Interviewer: The target is a ThiS family protein from unclassified Bacteroidota.

Target sequence: MASVKLVFFSAAAEATGFSEEQKVAVDTDSIRTELNLQFPNLGKLNYAIAVNHKLVNGNFLLADGDVVAILPPFSGG

Starting minibinder: MVSLSPAMRRMEAAIRNFMKKAVRIVKEKANEESYERVREAVRKNKEAFKERFKDKLSEEELERLEWYLEYLEIELLQIIEELEKENQ

Structure prediction before any mutation:
């Protein structure tokens, strides 16, 4: 389990009501599952996840101090 | 618990609208000329947005602006790469 900072941009911040949040999680798949459950309006977005300035294409293991950005799509929106 | 200020929300909306226009241009004219023009426009507008909102945002909000601009640019470059594969 890693302590990470979630950062919500644009529509993701509106859907959650937060611009950032501290969270404990093991990987990005678990982040996605927990966020979609906790914030249904966020779950309706096809958001991308970035860890430490790199877009994640699959499941990524998290480390303490990682910064996880939640990026809603800007195209097609 | 931190929420977005109205200034930050307006600024992110303006940037998102600019990026939507950029995507539309490259999709309508899927060629190297349009890709290069859009890349240059994005670079210039990143500087312009930072300068325009420099005095209206807190230091923390400016840091978030830098991140937002970086991530949207990365997403745009991925779209361009996908279009380039389609056109060879």
């Amino acid at each position: 389990m890693a302590s990470v900072k979630l950062v919500f941009f644009s529509a993701a911040a509106e859907a959650t009501g937060f611009s950032e949040e501290q969270k404990v999680a093991v990987d990005t798949d678990s982040i996605r599952t927990e966020l979609n459950l906790q914030f249904p309006n966020l779950g309706k977005l096809n958001y991308a996840i970035a860890v430490n300035h790199k877009l994640v294409n699959g499941n990524f293991l998290l480390a303490d101090g990682d910064v996880v950005a939640i990026l809603p799509p800007f195209s097609g929106g | 618990m931190v929420s977005l200020s109205p200034a930050m929300r307006r600024m992110e909306a303006a940037i998102r609208n600019f990026m939507k226009k950029a995507v539309r241009i490259v999709k309508e004219k899927a060629n190297e000329e349009s890709y290069e023009r859009v890349r240059e426009a994005v670079r210039k507008n990143k500087e312009a947005f930072k300068e325009r909102f420099k005095d209206k945002l807190s230091e923390e909000e400016l840091e978030r602006l830098e991140w937002y601009l970086e991530y949207l640019e990365i997403e745009l470059l991925q779209i361009i790469e996908e279009l380039e594969k389609e056109n060879q």

The structures, and every gain, loss or tie in binding, are computed rather than measured.

How would you characterise the impact of the binder substitution Arg9Lys on the bound state?

Designer: It is predicted to be essentially unaltered, so Arg9 stays. This helix 1 arginine forms a salt bridge with the target's Glu14, whereas lysine finds no lasting partner. The bridge appears dispensable.

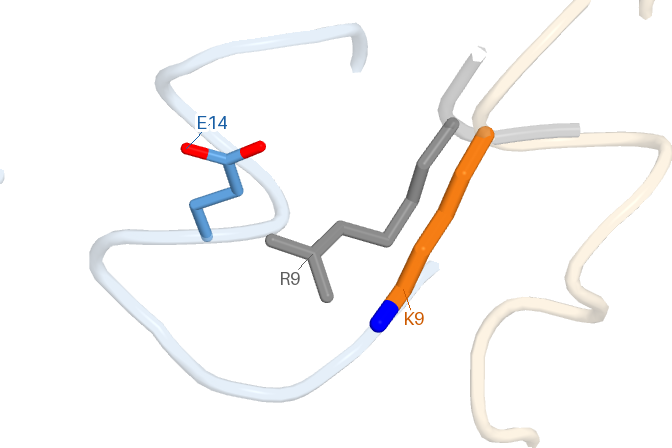
Arg9Lys beside target Glu14, with the old side chain gray, the new one orange and the target blue. Each close-up shows one of several predicted models, with close polar atoms joined by dashes; a bond that most other predictions lack is treated as absent in the text.

Interviewer: Is Ile74Met with Leu76Pro favourable or unfavourable for binding?

Designer: Unfavourable, by prediction. In helix 3, Ile74 rests against target Leu55 and Leu76 grazes target Phe74. The variant cannot be placed reliably. Proline may disrupt the helix, though this step doesn't separate the two substitutions.

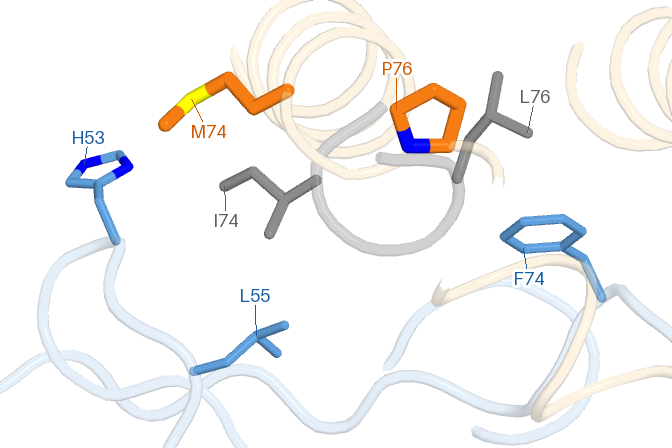
Ile74Met and Leu76Pro overlaid on the earlier pose, with target His53, Leu55 and Phe74.

Interviewer: Does Leu4Phe weaken or strengthen the association?

Designer: It is expected to do neither, and leucine stays. Leu4, in the binder's opening loop, lies against target Ala13 and Ser19. Where phenylalanine would sit is uncertain, so contacts can't explain the tie.

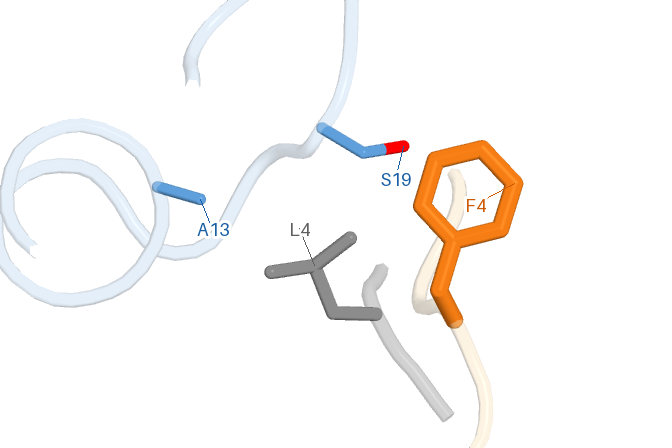
Leu4Phe overlaid on the earlier pose, with target Ala13 and Ser19.

Interviewer: What does Arg16Asn do to the bound state?

Designer: Its computed stability is about the same, and Arg16 stays. From helix 1, arginine hydrogen-bonds to the backbone of target Pro73. Asparagine's contacts are unresolved, but arginine seems replaceable.

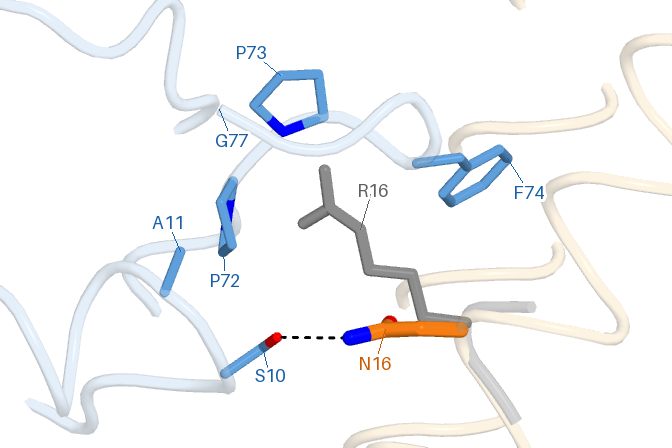
Arg16Asn near target Ser10, Pro73 and Phe74.

Interviewer: Is Arg16Asp with Tyr68Asn favourable or unfavourable?

Designer: It is predicted to be unfavourable, with no dependable binding geometry. The pair removes both the arginine that reaches target Pro73 and the helix 3 ring that meets target Phe9. Either loss, or the new negative charge, could matter.

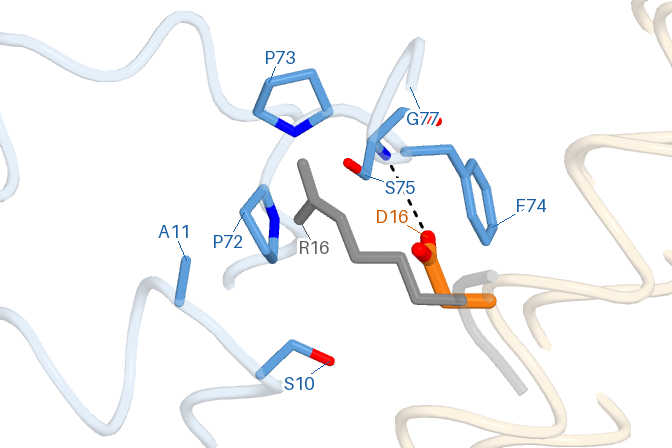
Arg16Asp near target Ser10, Pro73 and Phe74.

Interviewer: Do Glu12Ala and Arg16Lys together weaken or strengthen the association?

Designer: They weaken the modelled association. The original side chains hydrogen-bond to the target backbone at Ser10 and Pro73, respectively. Alanine's side chain cannot make such a bond, but the variant's placement is too uncertain to assign blame.

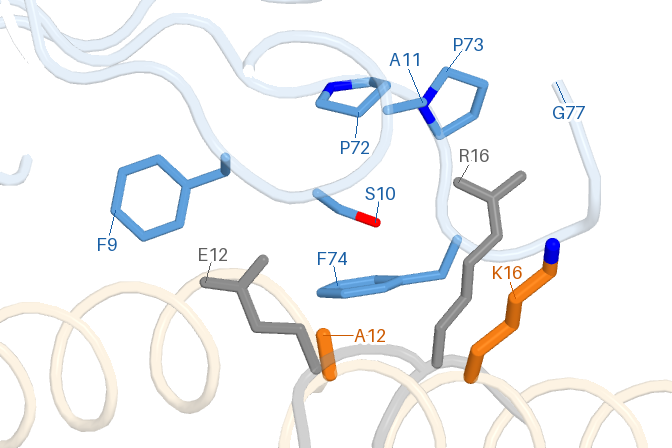
Glu12Ala and Arg16Lys near target Phe9, Ser10 and Pro73.

Interviewer: How do Ile74Leu and Glu75Met affect the bound state?

Designer: They are predicted to stabilise it, and both enter the working design. Leu74 keeps isoleucine's contact with target Leu55. Glu75 meets only Phe74 on the target, while Met75 also reaches target Leu55 and Leu71. A flexible, nonpolar side chain plausibly suits that greasy patch better than a charged one, although the credit belongs to the pair. Elsewhere, binder Gln78 gains a hydrogen bond to target Asn57, while losses include binder Arg9's salt bridge.

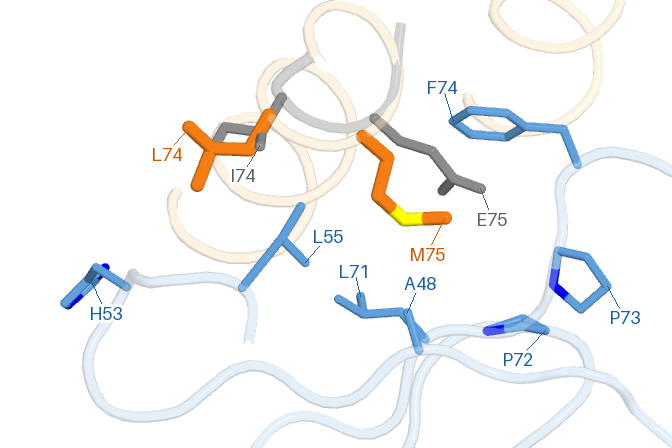
Ile74Leu and Glu75Met near target Leu55, Leu71 and Phe74.

Interviewer: Would you call Tyr71Leu favourable or unfavourable?

Designer: Favourable in the prediction, so it is carried forward. This helix 3 tyrosine touches target Phe9, Ala50, His53, Ala69 and Leu71; leucine keeps only Ala50 and Leu71. Meanwhile, binder Trp67 trades contact with target His53 for packing against Phe9 and a hydrogen bond to Asn52's backbone. The smaller residue may let its neighbour settle better.

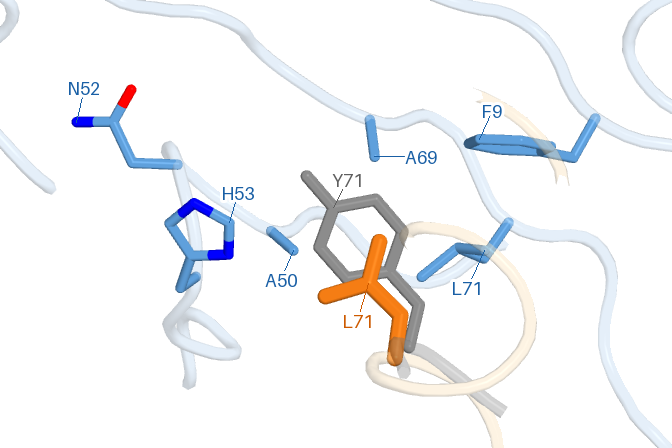
Tyr71Leu near target Ala50, His53 and Leu71.

Interviewer: Does Leu4Phe with Tyr68Arg weaken or strengthen the association?

Designer: It is expected to weaken it greatly, and no clear pose emerges. Leu4 touches target Ser19, and Tyr68 lies against target Phe9 and Leu71. Since Leu4Phe alone looks neutral in the starting design, the likelier cause is a charge replacing a ring on that hydrophobic surface.

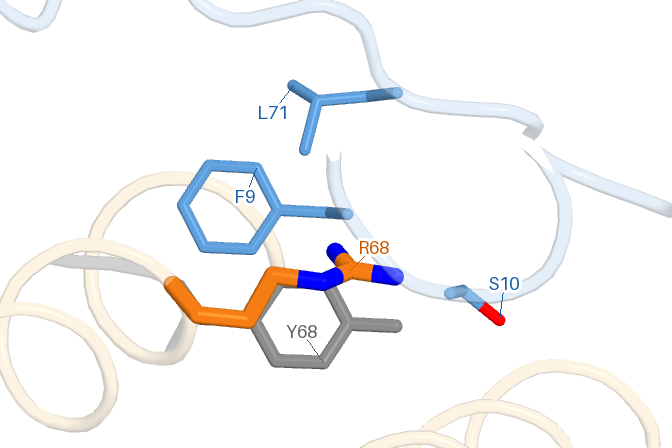
Tyr68Arg near target Phe9, Ser10 and Leu71.

Interviewer: What is the impact of Arg16Val with Trp67Val?

Designer: The modelled bound state is destabilised. Val16 loses arginine's hold on target Pro72 and Pro73, merely brushing Ser10. Trp67 spans target Val7, Phe9, Asn52, Val67 and Ala69, whereas its replacement meets only His53. Valine is probably too small to cover that surface, though both substitutions also remove hydrogen bonds.

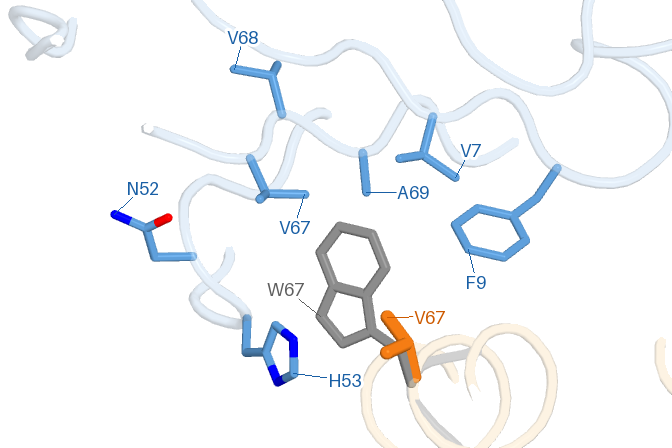
Trp67Val near target Val7, Phe9, Asn52 and His53.

Interviewer: Is Arg64Ser with Leu71Gln favourable or unfavourable?

Designer: Strongly unfavourable, as computed, with the new contacts unresolved. Arg64, in helix 3, hydrogen-bonds to the target backbone at Phe8 and Ser19 and leans on Phe9. Serine probably lacks that reach, while glutamine would bring a polar group to the target's nonpolar Ala50 and Leu71. Either could be costly.

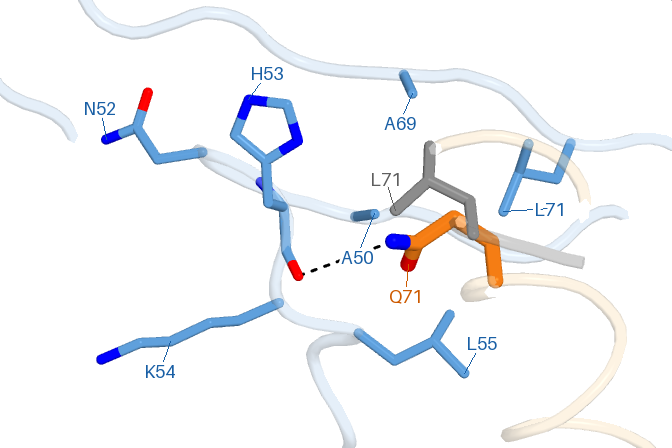
Leu71Gln near target Ala50, Ala69 and Leu71.

Interviewer: Do Leu4Tyr and Tyr68Gly loosen or tighten the association?

Designer: They are predicted to loosen it sharply, leaving no trustworthy pose. Tyrosine adds bulk where Leu4 meets target Ser19. Glycine removes the ring covering target Phe9 and Leu71 and may also unsettle helix 3, but its effect isn't isolated.

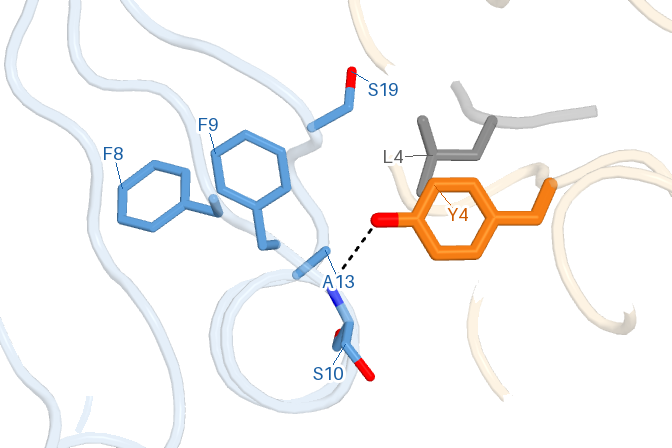
Leu4Tyr near target Phe8, Ala13 and Ser19.

Interviewer: How would you characterise the impact of Leu72Ala?

Designer: The computed bound state is greatly stabilised, and Ala72 joins the working design. Both side chains reach target Phe74 from helix 3. With alanine, binder Arg16 gains contact with that ring and binder Ile79 loses it. Leucine may crowd the ring, though these modest shifts don't fully explain so large a gain.

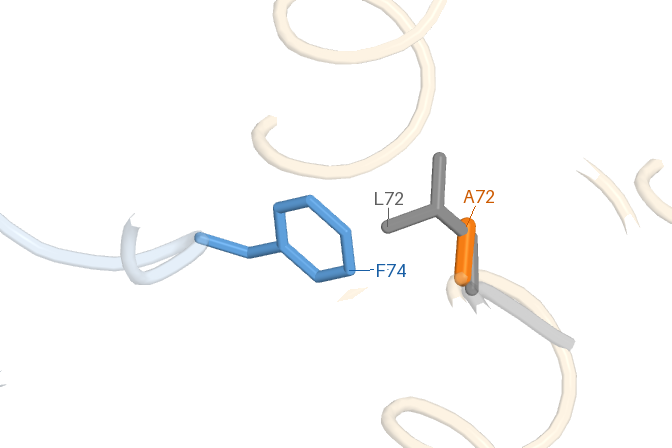
Leu72Ala beside target Phe74.

Interviewer: Is Trp67Tyr with Tyr68Val favourable or unfavourable?

Designer: It is expected to be strongly unfavourable, so Trp67 and Tyr68 stay. The variant has no reliable placement. Tyrosine may not reproduce tryptophan's broad packing or its bond to the backbone of target Asn52, and valine offers no ring to target Phe9 and Leu71. Either or both could account for the drop.

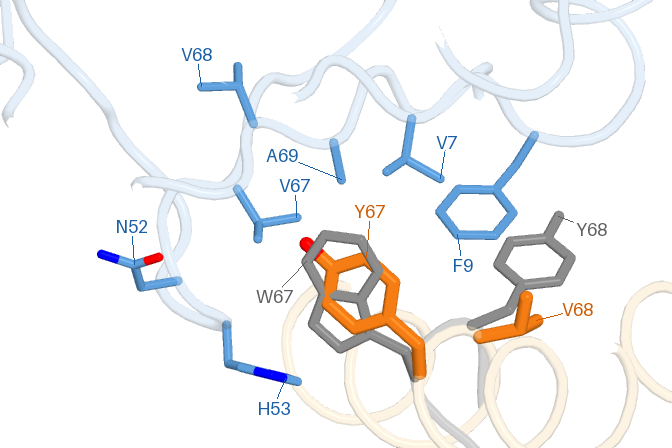
Trp67Tyr and Tyr68Val near target Val7, Phe9 and Asn52.

Interviewer: Do Val2Lys and Arg16Thr weaken or strengthen the association?

Designer: They strengthen it, by prediction, and both are kept. Val2 only skims target Phe18 and Ser19, whereas Lys2 hydrogen-bonds to Ser19 through its backbone, so its charge may be incidental. Thr16 gives up target Pro72 and Pro73, keeps Phe74 and hydrogen-bonds to Ser10, a natural partner for a small hydroxyl side chain. Binder Leu4 regains target Ala13, and binder Tyr68 picks up Pro72. Neither substitution can be credited alone.

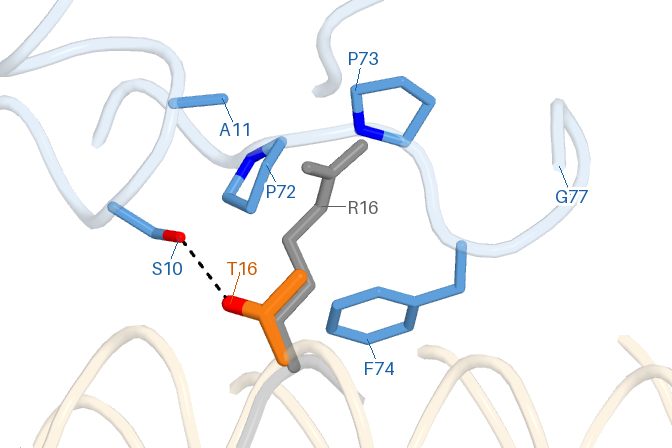
Arg16Thr near target Ser10, Pro73 and Phe74.

Interviewer: What does Ser3Ala do to the bound state?

Designer: It is predicted to leave it much the same, so Ser3 stays. Either loop residue only grazes target Gly17 and Ser19, which suggests little is at stake.

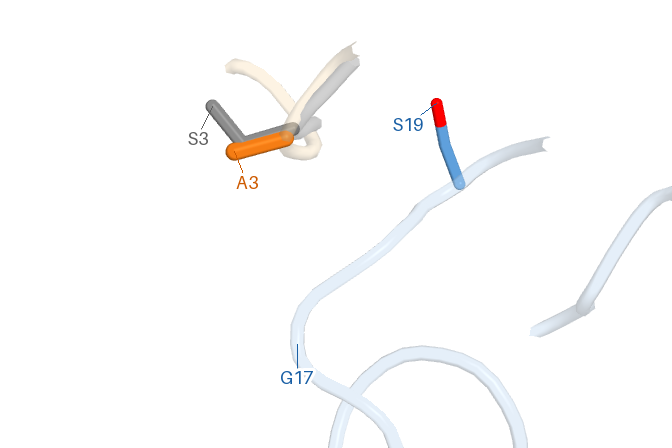
Ser3Ala near target Gly17 and Ser19.

Interviewer: Is Glu60Lys favourable or unfavourable?

Designer: Neither; it looks neutral in the model and isn't adopted. Lysine turns a like-charge approach between helix 3 and target Glu20 into a salt bridge, while binder Leu4 loses target Ala13. Water may screen these charges enough to blunt any benefit.

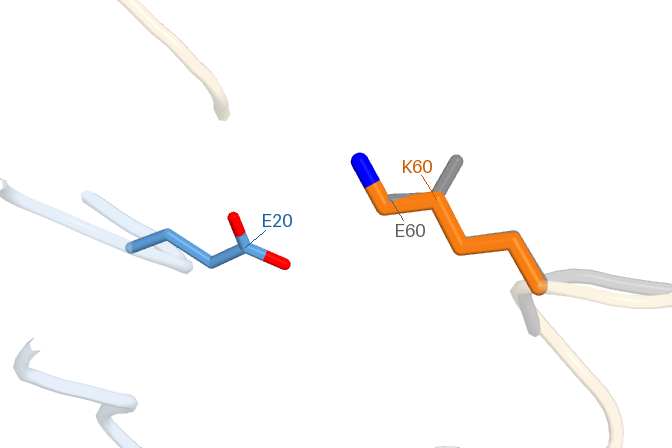
Glu60Lys beside target Glu20.

Interviewer: Does Arg64Tyr weaken or strengthen the association?

Designer: It greatly weakens the predicted association. Tyrosine touches target Val7 but loses arginine's packing against Phe9 and its bonds to the Phe8 and Ser19 backbone. Binder Lys2 also loses its backbone pairing with Ser19. Arginine's long reach and hydrogen-bond donors seem to anchor this edge.

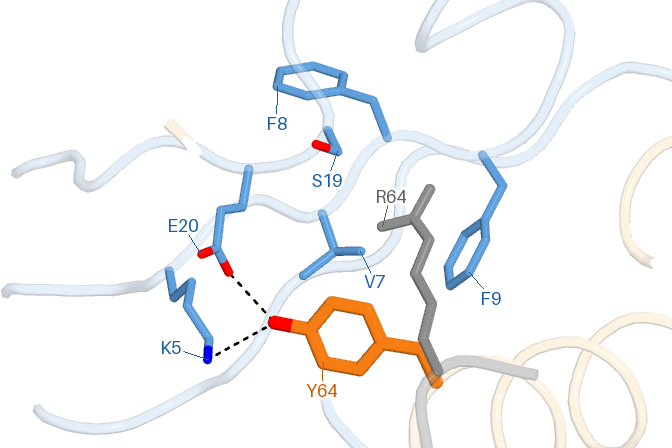
Arg64Tyr near target Val7, Phe8, Phe9 and Ser19.

Interviewer: Which design comes out best overall?

Designer: The one carrying Val2Lys, Arg16Thr, Tyr71Leu, Leu72Ala, Ile74Leu and Glu75Met. It is predicted to bind far better than the start, with a confidently modelled interface.

Final sequence: MKSLSPAMRRMEAAITNFMKKAVRIVKEKANEESYERVREAVRKNKEAFKERFKDKLSEEELERLEWYLELAELMLLQIIEELEKENQ

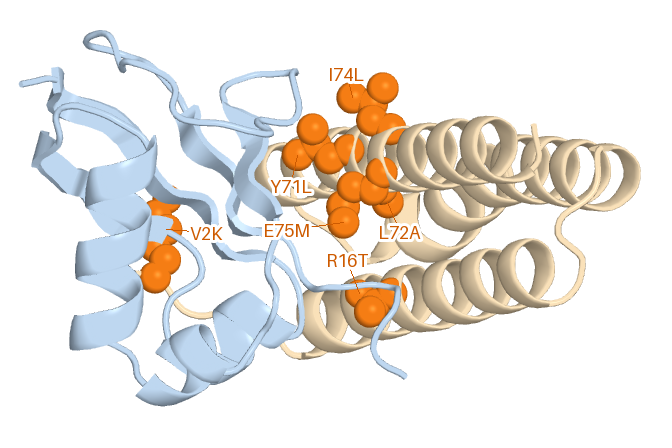
The final complex, with the target pale blue, the binder pale orange and the substituted side chains as orange spheres.

Interviewer: What does this target want from a binder?

Designer: The predictions favour a well-fitted hydrophobic face on helix 3. That means large aromatics, Trp67 and Tyr68, around target Phe9; leucines at binder positions 71 and 74; methionine at 75; and a small alanine at 72 beside target Phe74. They also favour Arg64 bonding to the target backbone, with support from Thr16 and the opening loop.

They argue against tyrosine at 64 and, on evidence from paired substitutions, against shrinking the aromatics at 67 and 68, putting charged or strongly polar groups on the hydrophobic patch, or introducing proline or glycine into helix 3. Peripheral salt bridges bring little predicted benefit, and a smaller side chain can do better than one that touches more.